The target was CD209 antigen-like protein E from Ovalentaria.

Target sequence: CDFFLFLELLCPTHWRYFKTKCYFVSTVKKNWTESRRACISEGADLVIINNHEEQSFVHGMLHKDQNAWIGLTDSLTEGVWMWVDKTPVTKSYWLPGQPNNYRGQDCGEMVQTDSGGKWNDDGCFSQQLWICEK

Starting nanobody, numbered sequentially along the chain: QVQLQESGGGLVQPGGSLRLSCSASGSISSFVALGWYRQALGKQRELVANITSKGKIYYIDSVKGRFTISRDNAKNMVYLQMNSLKPEDTAVYFCNAIRELEEDPVLDEPYWGQGTQVTVSS

The two are predicted to dock like this:
């Protein structure tokens, strides 16, 4: 349908359309806070993942050797993982044994495994690619 | 600068009801999220209920259908209506609020109350 093709053309250059939203993977690395600020400067935020379709699409945007920040952190309330929209995690895709919250101020990243994409917690100061959605 | 004060805790029998209140010293319309947490003796603090400024509401499974979070921006109050209380609801309940700075929304500031004890005993 022409309507759906038209919606895909509404995403800015280098952004990919999926289910009424636009997604962007950075080509440079930043810590979690600066990655979030970069998304916000584009009228977006770090990606939120609520279901398997979103998890699969976002993972599919990354190459096999790439990890990327997603909009997930426990830095506001230690041990309580929240998305950047301040909702708690419901459906999760953590690596086995994660999160392992050592000190607080941990942030979530998409990582690659033999069986697909999973989430890992990492110190929010680490330099990673990031994924925005808008 | 923002201070939160809980009230409404107490001793109640199983099946009873309590309404917790949280007053804020500043306007709660400026917060992006408000919530209630609880901490039982010897356990870690856990999220009980959360409401965002966009109206998204979350409850942990053990309280769904029994507890209701609400806010009254005009009175700067956040409430937790607790019905059908069970002994496992016994805990100190804490009010929580999160503010984003207007100039830099990545700078989230959490605020906590001092807690109010809820005891459910047969």

Every structure and binding outcome here was predicted, not measured.

The first mutant put glutamate in place of Asp104 and phenylalanine in place of Asp108, both in the binder's CDR3. Asp104 had formed a salt bridge with target Arg37, while Asp108 had bridged target Arg36 and Lys86 and touched Leu76. These swaps probably impaired binding severely. No reliable pose emerged, but losing an acid between two basic side chains was a plausible cause.

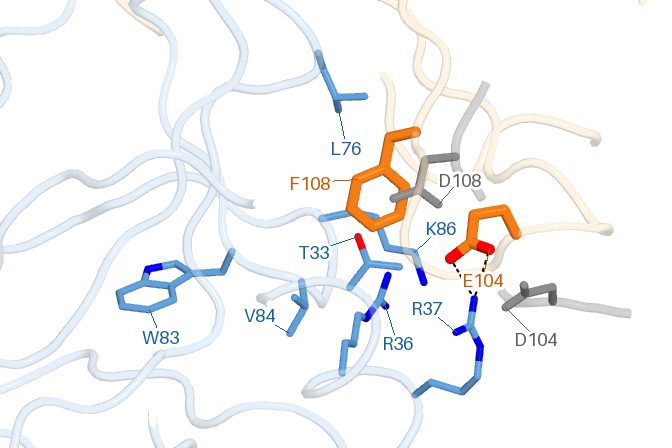
Glu104 and Phe108 (orange) replace the old side chains (gray) near target Arg36, Arg37 and Lys86 (blue). The close-ups each come from a single predicted structure, whose polar contacts are dashed; the text follows the consensus of the predictions, so the two can differ.

Next came serine in place of CDR2 Lys56, which had paired with target Asp85 and touched Thr87, and histidine in place of Asp108, the partner of target Arg36 and Lys86. In this mutant, the predicted interaction was greatly weakened. Its contacts were uncertain, though both swaps removed complementary charges and either might have been responsible.

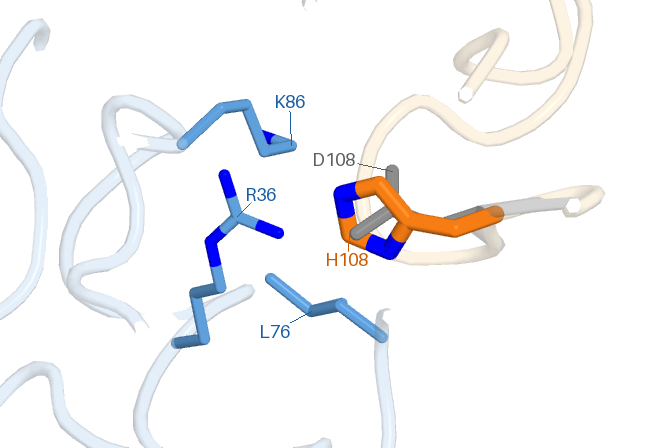
Histidine in place of Asp108, with target Arg36, Leu76 and Lys86.

Another mutant carried tryptophan in place of CDR2 Tyr58, which had rested on target Pro88 and Thr90, and glycine in place of CDR3 Val106, which had lain against the target's helical Thr33, Arg36 and Arg37. According to the prediction, this pair made the binder better at holding the target, and the mutant became the current lead. Trp58 kept the Pro88 contact, and the Gly106 backbone hydrogen-bonded to target Arg36. A broad ring against proline or a more flexible loop could have helped; the two were not separated.

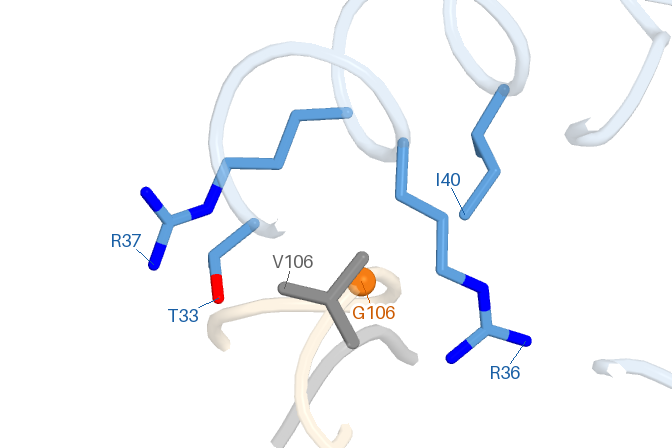
Glycine in place of Val106, with target Thr33, Arg36, Arg37 and Ile40.

That lead received isoleucine in place of CDR1 Val32, glutamate in place of CDR2 Asn50 and glutamine in place of Asp104. Val32 had touched target Lys86, Asn50 had hydrogen-bonded to its backbone, and Asp104 had paired with target Arg37. With these swaps, the target was predicted to be engaged far worse than by the current lead. The binder could not be placed reliably, leaving the lost charge pair as just one possible explanation.

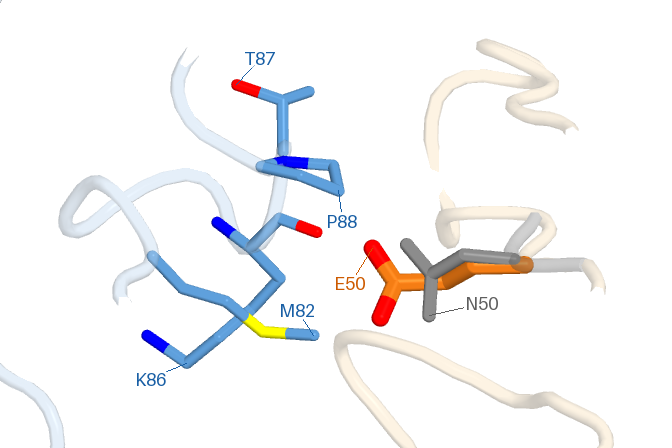
Glutamate in place of Asn50, overlaid on the earlier pose near target Met82, Lys86 and Pro88.

Glycine then went in place of CDR1 Ala33, a neighbour of target Lys86, and leucine in place of Trp58, which had covered target Pro88. The modelled result was severely impaired binding. No dependable structure was obtained, but both swaps shrank side chains and may have loosened the packing.

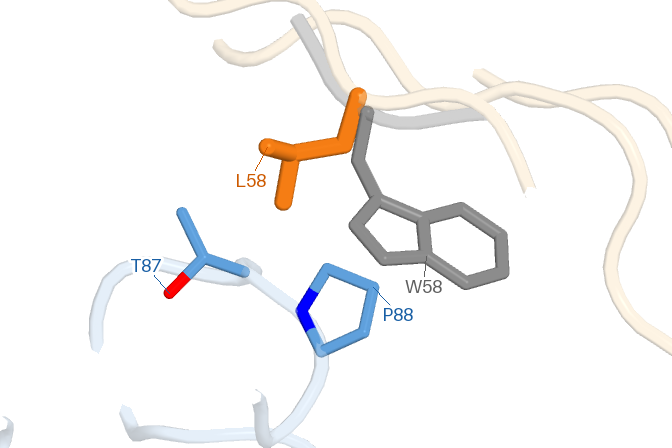
Leucine in place of Trp58, with target Thr87 and Pro88.

A CDR3 mutant had leucine in place of Asp104 and alanine in place of both Pro105 and Gly106, residues that had contacted target Arg37, Ile40 and Arg36, respectively. Relative to the current lead, its predicted affinity was sharply lowered. In a shifted pose, Leu104 only grazed target Arg37, the Ala105 backbone hydrogen-bonded to that arginine, and Ala106 met target Arg36. Binder Pro110 also left target Leu76. The new contacts apparently could not offset the lost salt bridge and altered loop.

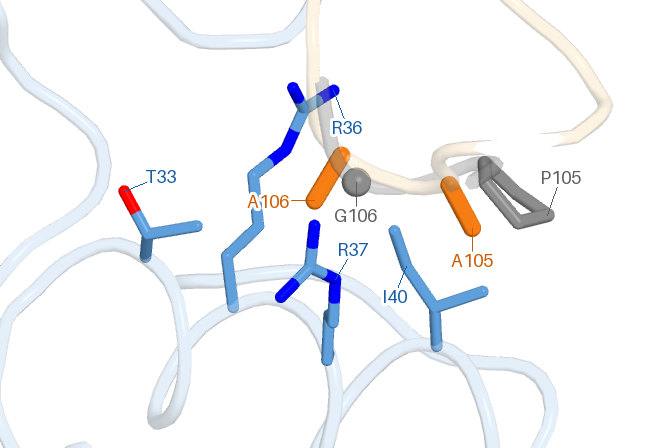
Alanines in place of Pro105 and Gly106, with target Arg36, Arg37 and Ile40.

Tyrosine in place of Val32, beside target Lys86, was combined with glutamate in place of Asp108, which had bridged target Arg36 and Lys86. The combination probably impaired binding greatly. Yet Tyr32 still touched Lys86, and Glu108 kept both salt bridges and the target Leu76 contact, losing only its packing against Lys86. The contacts did not explain so large a drop.

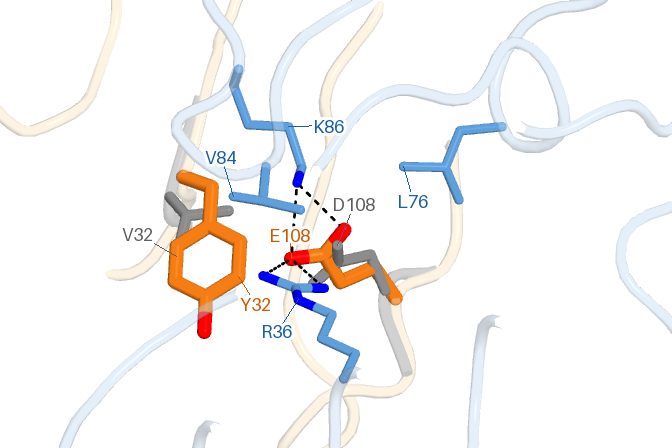
Tyrosine in place of Val32 and glutamate in place of Asp108, with target Arg36, Leu76 and Lys86.

The next mutant had asparagine in place of both Ala33 and Asp104, and lysine in place of Pro105. The old residues had met target Lys86, Arg37 and Ile40, respectively. Here the computed interaction was much weakened. No trustworthy pose resulted, though removing an acid and adding a base near target Arg37 may have been electrostatically unfavourable.

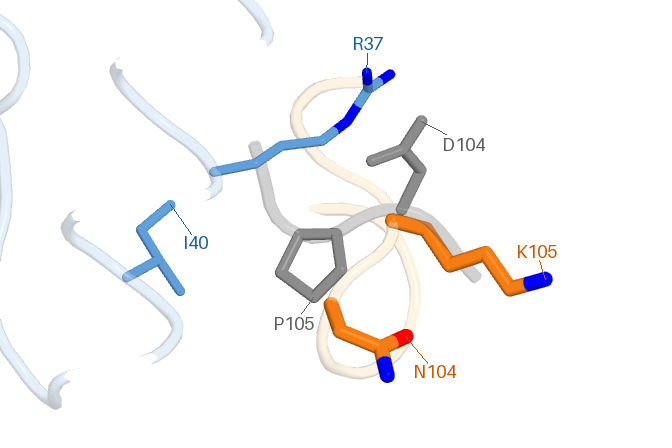
Asparagine in place of Asp104 and lysine in place of Pro105, overlaid on the earlier pose near target Arg37 and Ile40.

Tryptophan was tried in place of Ala33, which had touched target Lys86, with methionine in place of CDR3 Pro110, which had touched target Leu76. By prediction, these swaps made the binder far worse at holding the target. Its placement was unresolved; crowding at position 33 or loss of proline's rigidity might have contributed.

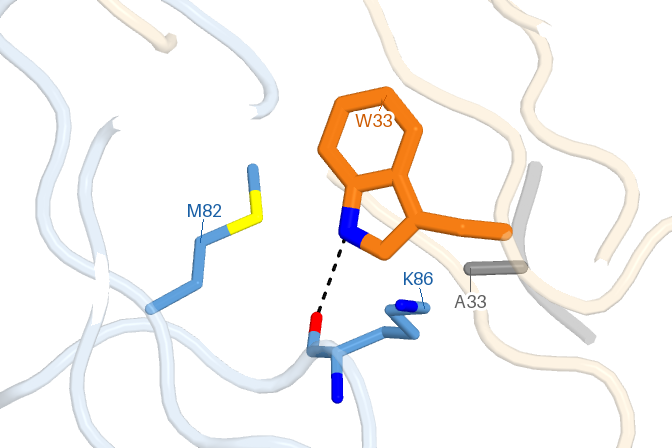
Tryptophan in place of Ala33, with target Met82 and Lys86.

Arginine in place of Gly106 accompanied asparagine in place of Asp108. Both old residues had engaged target Arg36, and Asp108 also Lys86 and Leu76. With this pair, modelled engagement of the target was worse than with the current lead. The binder moved: Arg106 reached target Phe125, Asn108 had no steady partner, and Asp104 and Pro110 lost their hold on target Arg37 and Leu76. New contacts, including a salt bridge from binder Glu100 to target Lys86, seemingly failed to compensate for a more positive loop facing a basic surface.

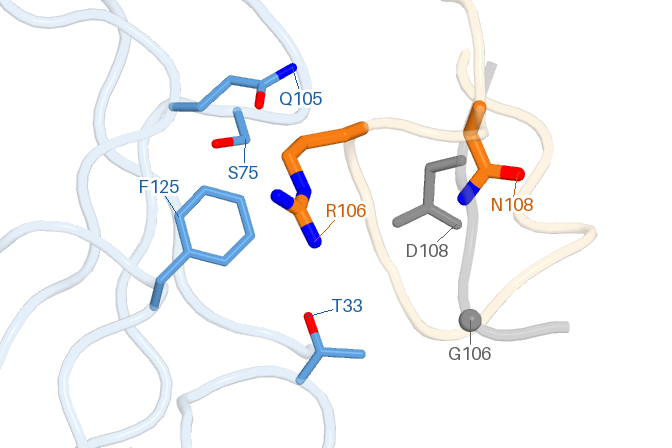
Arginine in place of Gly106 and asparagine in place of Asp108, with the old binder overlaid on the new pose near target Thr33 and Phe125.

Another CDR3 mutant put alanine in place of Gly106, valine in place of Leu107 and glutamate in place of Asp108. Gly106 had hydrogen-bonded to target Arg36, Leu107 had touched target Thr33, and Asp108 had bridged target Arg36 and Lys86. The prediction was improved binding, and this mutant became the current lead. Ala106 nestled against target Arg36 and Arg37, Val107 only brushed the helix, and Glu108 retained both salt bridges and the packing against target Leu76 and Lys86. The added methyl and longer acid may have fitted well together, though no single swap could be credited. Ala106 and Glu108 had each appeared in poorer mutants, suggesting that their companion swaps mattered.

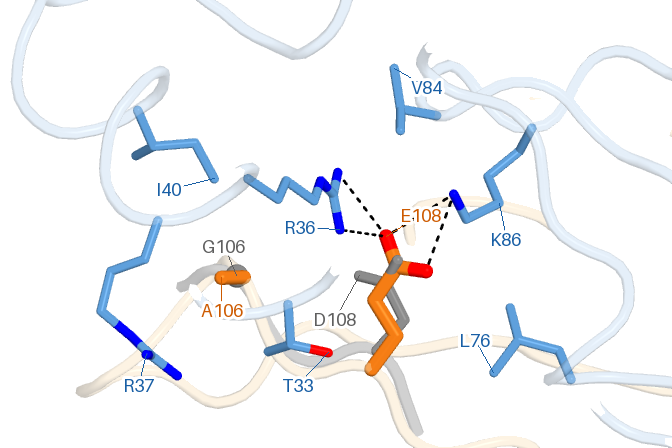
Alanine in place of Gly106 and glutamate in place of Asp108, with target Arg36, Arg37, Leu76 and Lys86.

The new lead received arginine in place of Lys56 and leucine in place of Trp58, which had touched target Thr87 and Pro88, respectively. Relative to that lead, expected affinity fell steeply. Arg56 gained a salt bridge to target Asp85 and Leu58 touched Thr87 and Pro88, but binder Leu47 and Thr52 lost contact with target Val80 and Lys86. Both mutants containing Leu58 had now fared badly, hinting that an aromatic ring mattered there.

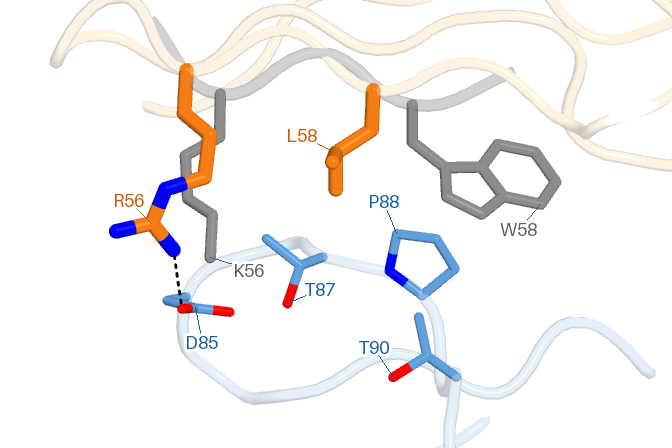
Arginine in place of Lys56 and leucine in place of Trp58, with target Asp85, Thr87 and Pro88.

Serine in place of Ala33 and histidine in place of Asn50 changed two partners of target Lys86. In this mutant, the modelled interaction was greatly weakened. Ser33 still touched Lys86, but His50 merely skimmed it and target Met82, and binder Lys56 left target Thr87. Loss of the hydrogen bond to the Lys86 backbone was a likely contributor.

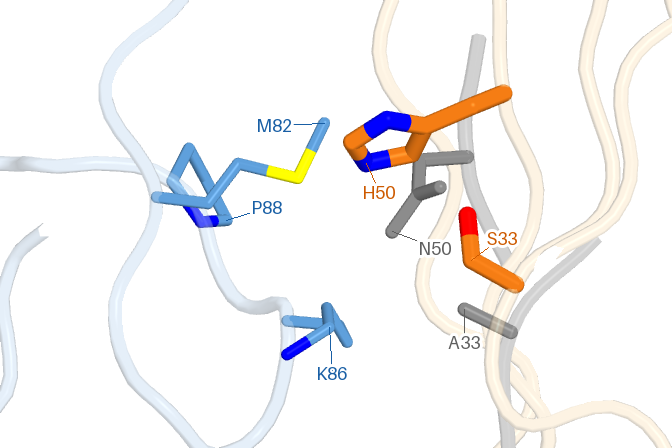
Serine in place of Ala33 and histidine in place of Asn50, with target Met82, Lys86 and Pro88.

Arginine in place of Asn50 came with tyrosine in place of CDR3 Ile98 and valine in place of Ala106. On the target, Asn50 had bonded to the Lys86 backbone, Ile98 had touched Leu76 and Lys86, and Ala106 had met Arg36 and Arg37. According to the prediction, the binder became worse at holding the target. Arg50 kept the hydrogen bond and Val106 lay along the helix, but Tyr98 lost Leu76. Binder Val32 and Tyr37 also lost packing contacts, so the added bulk may have disturbed the surrounding fit.

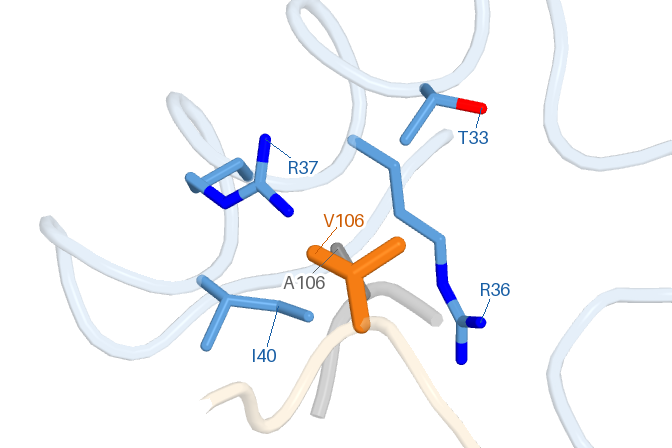
Valine in place of Ala106, with target Thr33, Arg36 and Arg37.

A further mutant had aspartate in place of Val107, alanine in place of Glu108 and tryptophan in place of Pro110. Val107 had grazed target Thr33 and Arg37, Glu108 had bridged target Arg36 and Lys86, and Pro110 had touched target Leu76. With these swaps, predicted engagement was far worse than with the current lead. No credible pose was found; perhaps an acid at 107 could not substitute for one at 108, or tryptophan was too bulky.

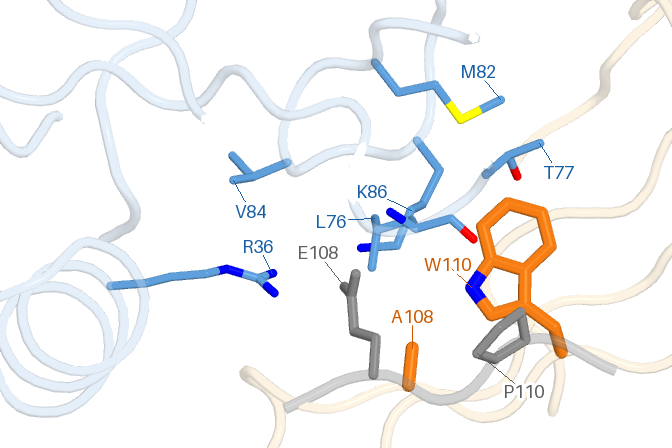
Alanine in place of Glu108 and tryptophan in place of Pro110, with target Arg36, Leu76 and Lys86.

The best design overall carried Trp58, Ala106, Val107 and Glu108, and was predicted to bind better than the starting nanobody, with a confidently modelled interface.

Its sequence: QVQLQESGGGLVQPGGSLRLSCSASGSISSFVALGWYRQALGKQRELVANITSKGKIWYIDSVKGRFTISRDNAKNMVYLQMNSLKPEDTAVYFCNAIRELEEDPAVEEPYWGQGTQVTVSS

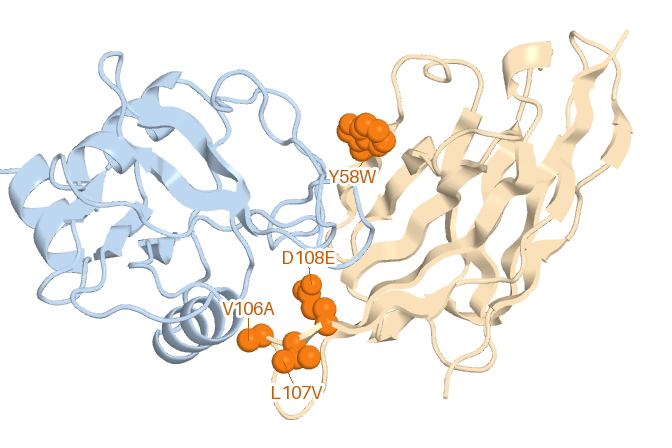
The whole final complex, with the target pale blue, the binder pale orange and the swapped side chains as orange spheres.

The predictions favoured a binder that met the target's basic residues with acids: aspartate or glutamate at 108 between target Arg36 and Lys86, Asp104 against target Arg37 and, in the best design, Glu100 against target Arg36. They favoured surrounding target Lys86 with the binder's modestly sized Val32, Ala33, Thr52 and Ile98, while Asn50 bonded to its backbone. An aromatic residue at 58 suited target Pro88, and a small one at 106 suited the helix. Binder Pro110 covered target Leu76, while framework Tyr37, Leu47 and Trp112 together covered target Thr77, Val80 and Pro88.

Combinations to avoid, by the same predictions, removed the acid at 108, replaced Asp104 or Asn50, put leucine at 58, added bulk around target Lys86 or replaced the CDR3 prolines. Because every mutant combined swaps, these preferences for individual positions remained inferences.